# Shaping a nanobody around a proline

Let's begin with a proline. It sits in a short loop between two helical stretches of our target, a cytosolic protein from Tumebacillus, and offers a rigid, nonpolar ring with charged residues nearby.

The target sequence, possibly one domain of the protein: MPRHIYNESYEECRSRFVTLVTDYCQYDLVVNYTSHFYGKALILHVQTKRFGVFDIHEVRDLQLLCDKLGIANLEDAQIVSDYLEDVMPTVYKTHEI

Our starting binder, a nanobody of 121 residues: QVQLVESGGGLVQAGGSLRLSCAASGRISKIYAAGWFRQAPGKEREFVAVVLWFDGDADYAHSVKGRFTISRDNAKNTVYLQMNSLKPEDTAVYYCAVDAKDIDGKNGVYWGQGTQVTVSS

In silico complex, binder last:
Amino acid sequence: MPRHIYNESYEECRSRFVTLVTDYCQYDLVVNYTSHFYGKALILHVQTKRFGVFDIHEVRDLQLLCDKLGIANLEDAQIVSDYLEDVMPTVYKTHEI
Amino acid sequence: QVQLVESGGGLVQAGGSLRLSCAASGRISKIYAAGWFRQAPGKEREFVAVVLWFDGDADYAHSVKGRFTISRDNAKNTVYLQMNSLKPEDTAVYYCAVDAKDIDGKNGVYWGQGTQVTVSS
Repeated sequence: MPRHIYNESYEECRSRFVTLVTDYCQYDLVVNYTSHFYGKALILHVQTKRFGVFDIHEVRDLQLLCDKLGIANLEDAQIVSDYLEDVMPTVYKTHEI
Repeated sequence: QVQLVESGGGLVQAGGSLRLSCAASGRISKIYAAGWFRQAPGKEREFVAVVLWFDGDADYAHSVKGRFTISRDNAKNTVYLQMNSLKPEDTAVYYCAVDAKDIDGKNGVYWGQGTQVTVSS
């Protein structure tokens, strides 16, 4: 009979909820400042039900944002990227450098 | 070049207060966040407080929460740490750190030289 090894932990962490509005559409995003993804934040795009984990370098990659979060176009991806850069500096996110 | 100038350290009795300042200057295009870290003799450097430049939101180490307040003055590129109800265990060298983009578009983290805080019992 197979044996499952289960790891479980609990975390108190902060989440940031934002609505960004562009000329093309509305983006409701959740930024979860978890420690569980090796210094990457969990980001959810509500409208597309897509999510990904991102570090500060990945949020600067516009094509990656489009691919993982379902951003409508590169112009909107730039707006999302600028916002994420503002709210996800590594020292604020992880309390480390 | 980016320069950080720290001030406000010193000797204080337990229960007292100090205010640290850290002014960033030089070739800065944008500051994203600033924080304070401390290192006591024989110990690893530890996180104290951080402030997000975007909206001034702050977070703290559990050991200082409720006693210390971090803030920033966006116009002066300056971060502050108000330290109240000081304890001997707060004795350390306090370092400011700034996460910024320079005028060439390059991101980096910059450190002050540190300022000594000594809390006598």

Numbering runs sequentially along each chain, without an antibody scheme. Every structure and outcome here comes from computer assessment of the interface, and none from the bench.

That proline is the target's Pro89, and all three of the binder's CDR loops reach it. Around it, the binder forms salt bridges with the target's Arg14, Arg16, Glu85 and Asp86, while its framework covers Val91, His95 and Ile97. We compare each mutant with the baseline, the best design so far. Substitutions are always in the binder, and the contact partners I name are the target's.

## 1. F54Y and D99S

Phe54 in CDR2 rests against the target's Tyr83, Asp86 and Val87, and Asp99 in CDR3 touches Pro89. This mutant is predicted to bind worse. Tyr54 keeps the same neighbours, but Ser99 finds no lasting partner. The binder's Tyr32 also loses Pro89, and its Leu52 and Asp57 lose Tyr92. The shorter serine may loosen the fit, though we cannot separate the substitutions.

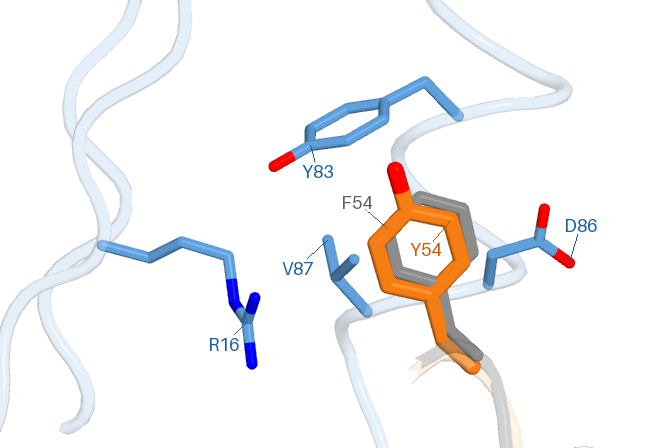
F54Y beside the target's Tyr83, Asp86 and Val87, with the old side chain gray, the new one orange and target residues blue. Throughout, dashed lines are the polar contacts of just the one model drawn; some don't hold up in repeat predictions, and the text doesn't count them.

## 2. D57N

Asp57 in CDR2 forms a salt bridge with Arg14 and a hydrogen bond with Tyr92. With asparagine there, predicted binding is far weaker, and the complex cannot be modelled reliably. Asparagine keeps the size but drops the charge, so the ionic pairing probably matters.

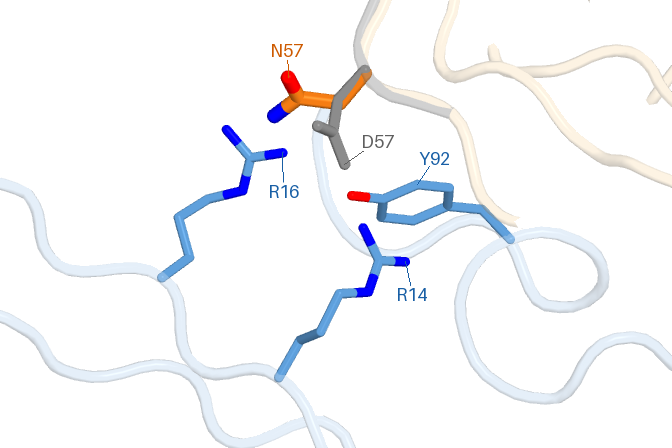
D57N, laid onto the baseline pose, near the target's Arg14, Arg16 and Tyr92.

## 3. N107I

Over in CDR3, Asn107 hydrogen-bonds to the target's Arg60. The isoleucine mutant is predicted to bind much worse, with no trustworthy placement on the target. Isoleucine's side chain cannot make that bond, which may be costly in this particular setting.

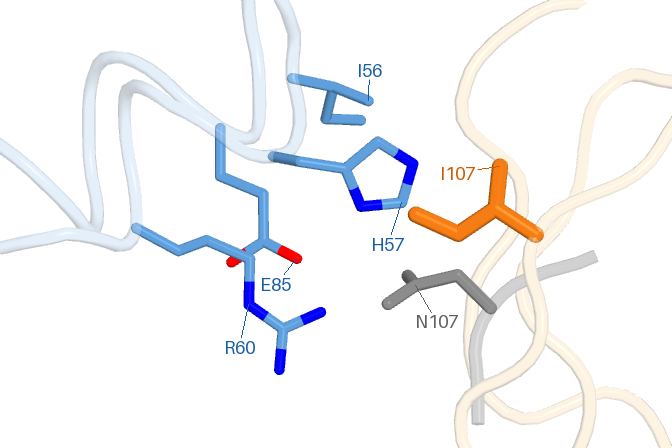
N107I near the target's Ile56, His57, Arg60 and Glu85.

## 4. F54Y, D59Q and D99E

Phe54 meets Tyr83, Asp86 and Val87, and Asp99 meets Pro89. Asp59 in CDR2 has a salt bridge to Arg14 and a hydrogen bond to His95. Predicted binding is stronger, and all three substitutions enter the baseline.

Tyr54 keeps its partners. Gln59 gives up the salt bridge but still touches Arg14, retains the His95 bond and adds one to the backbone of Tyr92. Glu99 now hydrogen-bonds to the Thr90 side chain and the backbone of Thr90 and Val91. Contact with Val91 also passes from the binder's Phe37 to its Val109. The longer reach at 59 and 99 plausibly helps, but no substitution earns individual credit.

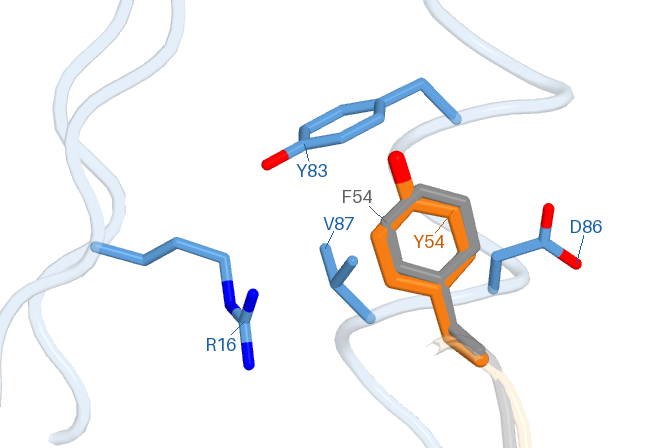
F54Y with the target's Arg16, Tyr83, Asp86 and Val87.

## 5. Y32H and E99W

In this baseline, Tyr32 of CDR1 lies against Glu85, Asp86 and Pro89, while Glu99 bonds to Thr90 and Val91. The pair makes predicted binding far weaker and leaves the pose uncertain. Tryptophan is bulky and cannot accept hydrogen bonds as a carboxylate does, although the histidine could contribute too.

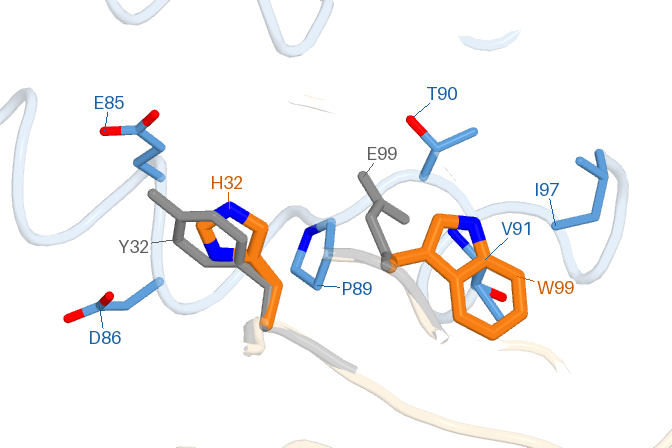
Y32H and E99W, overlaid on the baseline pose, near the target's Glu85, Asp86, Pro89, Thr90 and Val91.

## 6. L52F, D57T and N107L

Leu52 in CDR2 nestles among Val87, Pro89 and Tyr92. Asp57 pairs with Arg14, and Asn107 now simply rests against Arg60. This combination is predicted to bind much worse, and no dependable complex emerges. Losing the charge at 57 could be enough, judging from D57N.

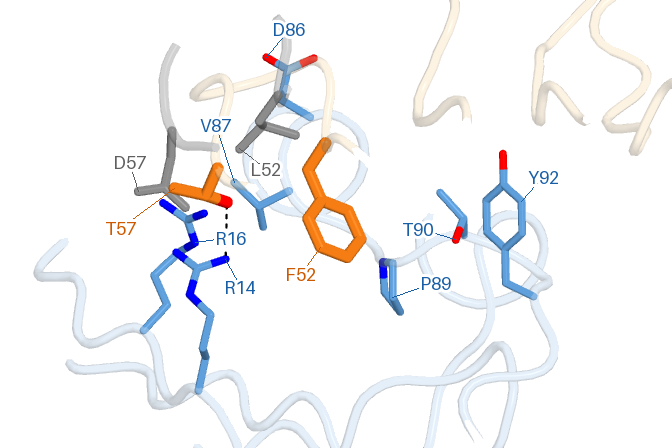
L52F and D57T near the target's Arg14, Val87, Pro89 and Tyr92.

## 7. A33T, L52V and D55R

Ala33 in CDR1 and Leu52 both touch Pro89, and Asp55 in CDR2 forms a salt bridge with Arg16. Again we get far weaker predicted binding and no reliable structure. An arginine facing Arg16 would turn attraction into repulsion, and the branched replacements may also fit poorly around the proline.

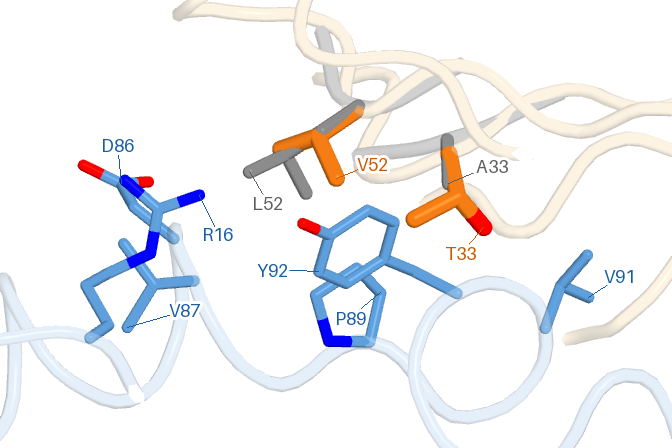
A33T and L52V, superposed on the baseline pose, around the target's Val87, Pro89, Val91 and Tyr92.

## 8. Y32N, L52A and Q59W

Tyr32 and Leu52 flank Pro89, while Gln59 bonds to Tyr92 and His95. The mutant is predicted to bind far worse, and its position is unresolved. Alanine may leave a hollow where leucine sat, and tryptophan may crowd glutamine's space.

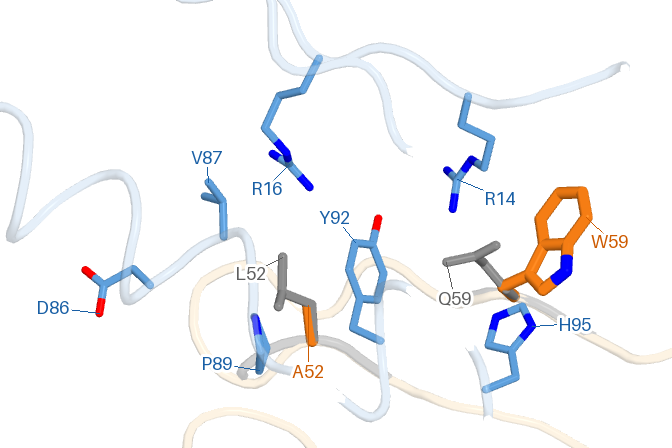
L52A and Q59W, placed on the baseline pose, near the target's Arg14, Pro89, Tyr92 and His95.

## 9. Y32R, Y54I and E99D

Tyr32 and Tyr54 lie along the acidic helix that carries Asp86, and Glu99 holds Thr90 and Val91. Here predicted binding is weaker.

Arg32 gains salt bridges to Glu85 and Asp86, but it approaches the like-charged Arg60, and the binder's Lys101 loses its own bridge to Glu85. Ile54 reaches only Asp86, and Asp99 hydrogen-bonds only to the Thr90 backbone. Apparently the new salt bridges do not repay what is lost around them.

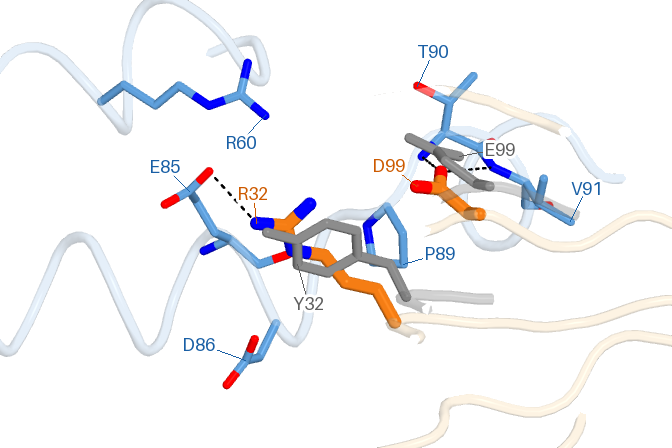
Y32R and E99D with the target's Arg60, Glu85, Asp86, Thr90 and Val91.

## 10. Y54K

Tyr54 spreads its ring over Tyr83, Asp86 and Val87. Lysine alone makes the binder's predicted binding much weaker, with no credible pose. Despite the neighbouring aspartate, this patch seems to prefer a broad aromatic face, and Arg16 may repel a positive charge.

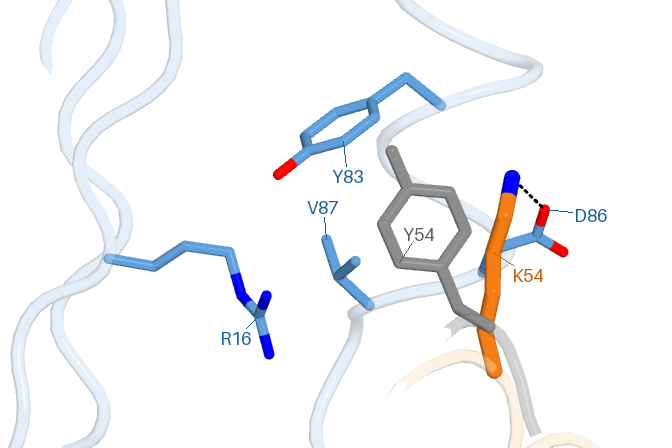
Y54K among the target's Arg16, Tyr83, Asp86 and Val87.

## 11. L52W, D57W and E99I

Leu52 sits by Pro89, Asp57 pairs with Arg14, and Glu99 bonds to Thr90 and Val91. The result is predicted to bind far worse and cannot be placed with confidence. Both carboxylates disappear while considerable bulk arrives, so several causes are plausible.

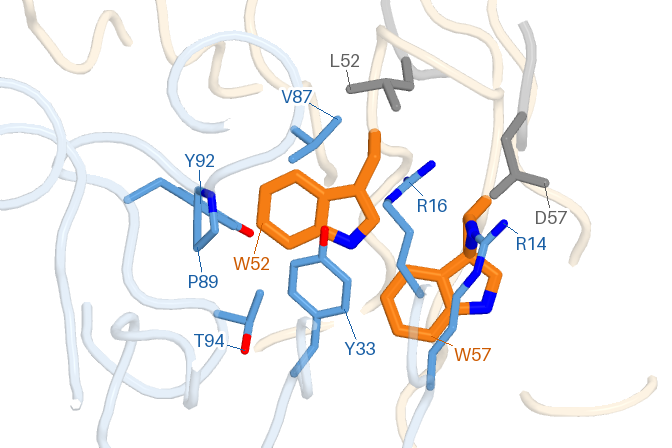
L52W and D57W near the target's Arg14, Val87, Pro89 and Tyr92.

## 12. D57E and E99I

Asp57 engages Arg14 and Tyr92, and Glu99 engages Thr90 and Val91. Predicted binding drops steeply, without a convincing model of the complex. Position 57 keeps its charge this time, so the likely trouble is glutamate's extra length, isoleucine's inability to replace the bonds at 99, or both.

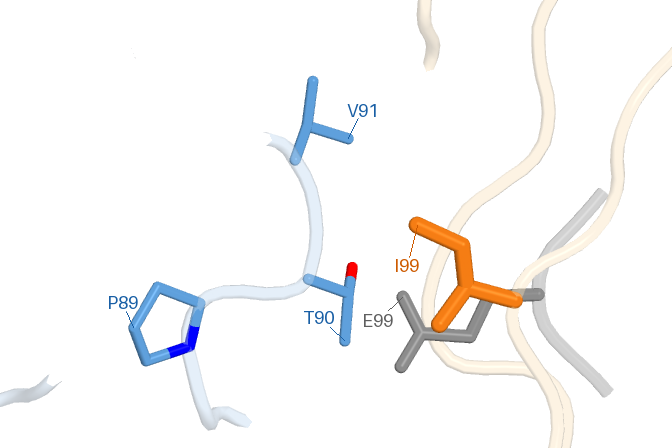
E99I beside the target's Pro89, Thr90 and Val91.

## 13. Y32L, L52S and A58G

Tyr32 and Leu52 both contact Pro89, whereas Ala58 in CDR2 only grazes Arg14. This mutant is predicted to bind much worse, and its orientation is uncertain. Serine would put a small polar group against a largely nonpolar patch, and glycine might loosen the loop.

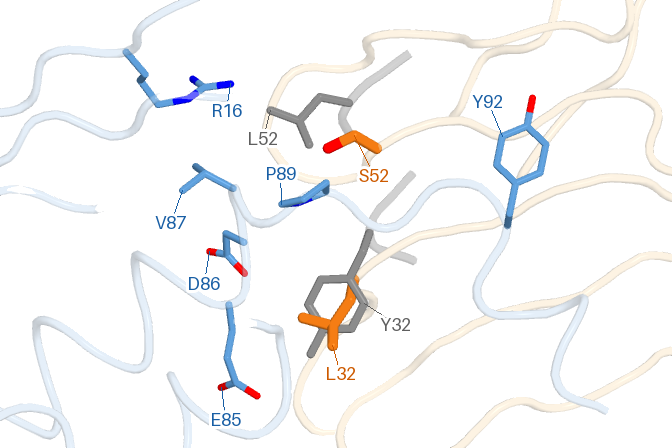
Y32L and L52S near the target's Glu85, Asp86, Val87, Pro89 and Tyr92.

## 14. Y32K, D57F and V109Q

Tyr32 lies by Glu85 and Asp86, Asp57 pairs with Arg14, and Val109 in CDR3 touches Val91 and Ile97. Far weaker binding is predicted, with no settled pose. The lost charge at 57 is again a suspect, as is a polar glutamine facing hydrophobic partners.

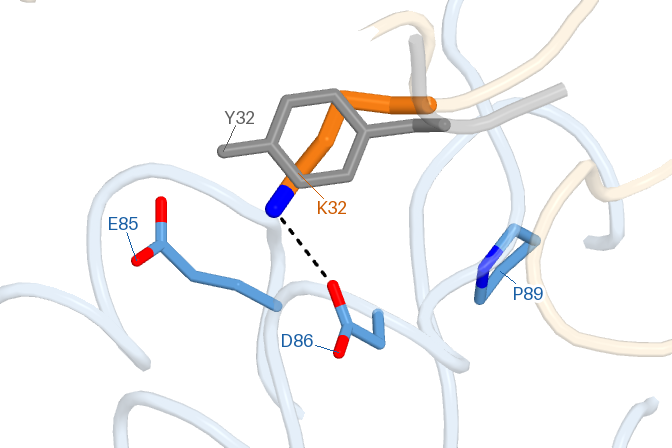
Y32K beside the target's Glu85, Asp86 and Pro89.

## 15. Y32L

Now Tyr32, with its contacts to Glu85, Asp86 and Pro89, changes on its own. Predicted binding is about the same, and the baseline stays. Leu32 keeps only Pro89, so the tyrosine's other contacts seem dispensable. That shifts suspicion in mutant 13 toward L52S or A58G.

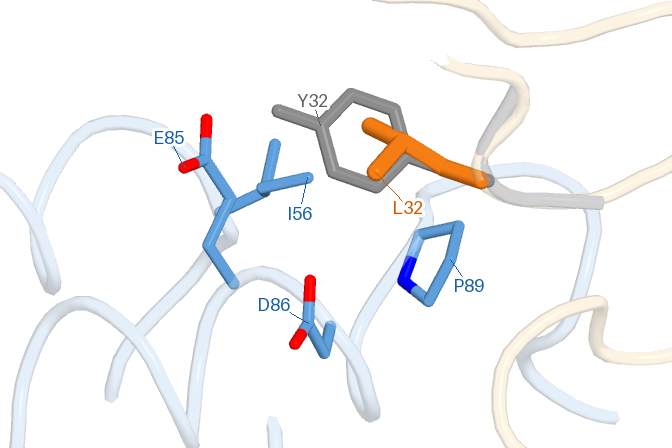
Y32L with the target's Ile56, Glu85, Asp86 and Pro89.

## 16. Y32G and N107I

Tyr32 still covers Glu85, Asp86 and Pro89, and Asn107 leans on Arg60. This pair is predicted to bind better and becomes the baseline.

Gly32 hardly meets the target, but Ile107 now fits against Ile56, Arg60 and Glu85. The backbone of the binder's Gly105 gains a hydrogen bond to Arg60, while Gln59 slips away from His95. Recall that N107I alone fared badly in mutant 3. Removing the tyrosine may make room for CDR3 to settle, although the substitutions from mutant 4 could also explain the difference.

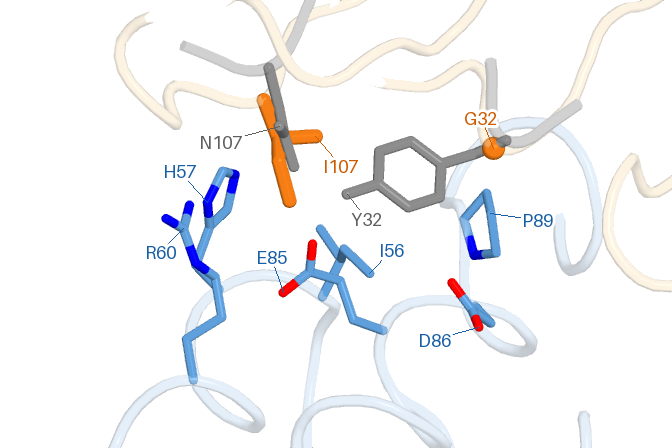
Y32G and N107I near the target's Ile56, Arg60, Glu85, Asp86 and Pro89.

## 17. D55Q and Q59I

Asp55 pairs with Arg16, and Gln59 touches Arg14 and bonds to the Tyr92 backbone. Changing both gives much weaker predicted binding and no reliable pose. Glutamine cannot form the salt bridge, nor isoleucine the hydrogen bond, and either loss could be responsible.

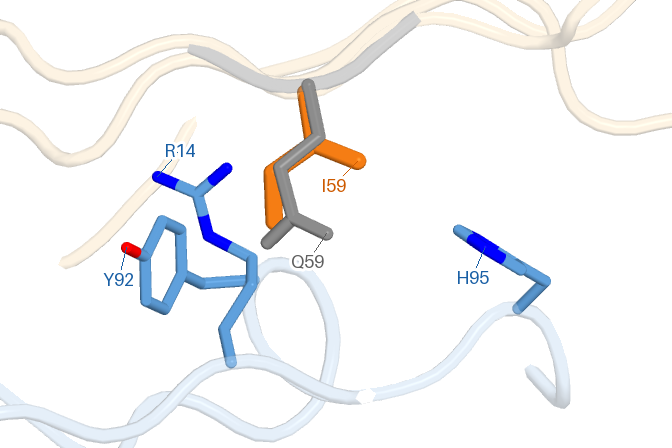
Q59I, laid onto the baseline pose, near the target's Arg14, Tyr92 and His95.

## 18. V109F

In the current baseline, Val109 touches only Val91. With phenylalanine, the nanobody is predicted to bind better, and we keep the substitution.

Phe109 reaches Thr90 and Ile97. The binder's Phe37 trades Ile97 for Val91, Glu99 no longer rests against Val91 but keeps the backbone bond, and Gln59 regains His95. This lone substitution can take the credit, probably because the larger ring fills the hydrophobic space more completely.

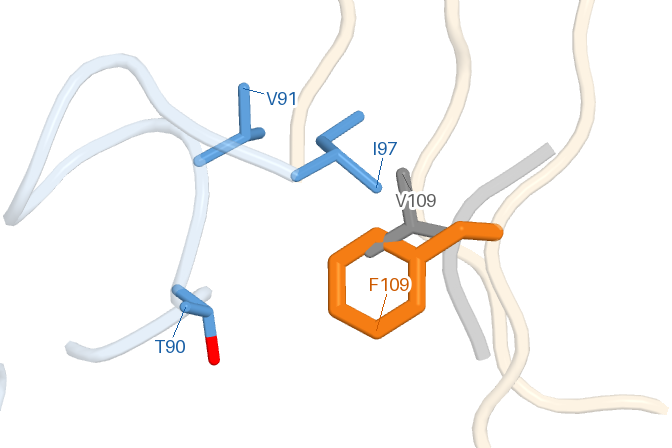
V109F with the target's Thr90, Val91 and Ile97.

## What this target wants

The best design is mutant 18, which carries Y32G, F54Y, D59Q, D99E, N107I and V109F. It is predicted to bind far better than the start, with a confidently modelled interface.

Its sequence: QVQLVESGGGLVQAGGSLRLSCAASGRISKIGAAGWFRQAPGKEREFVAVVLWYDGDAQYAHSVKGRFTISRDNAKNTVYLQMNSLKPEDTAVYYCAVEAKDIDGKIGFYWGQGTQVTVSS

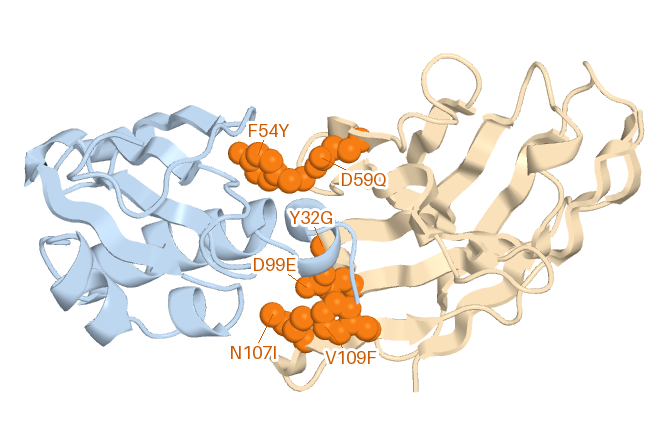
The final complex, with the target pale blue, the binder pale orange and side chains that differ from the start as orange spheres.

The predictions favor nonpolar cover around the target's Pro89, Val91, Tyr92 and Ile97. The binder supplies this with Ala33, Val50 and Leu52, framework aromatics, and phenylalanine at 109. They also favor an aromatic ring at 54, over Tyr83 and Val87.

Among polar contacts, they favor aspartate at binder position 57, facing Arg14, and less directly at 55, facing Arg16. Glutamine at 59 and glutamate at 99 reach the target's backbone, though they arrived together. The binder's Lys30 and Lys101 pair with Asp86 and Glu85 but were never varied. Isoleucine at 107 is favored in the later background, alongside glycine at 32.

The predictions argue against neutralizing Asp57 or putting lysine at 54. Replacing Leu52, or making 99 shorter or hydrophobic, also fares poorly, though always in company with other substitutions. And they give little reason to add a salt bridge at the expense of the fit around it.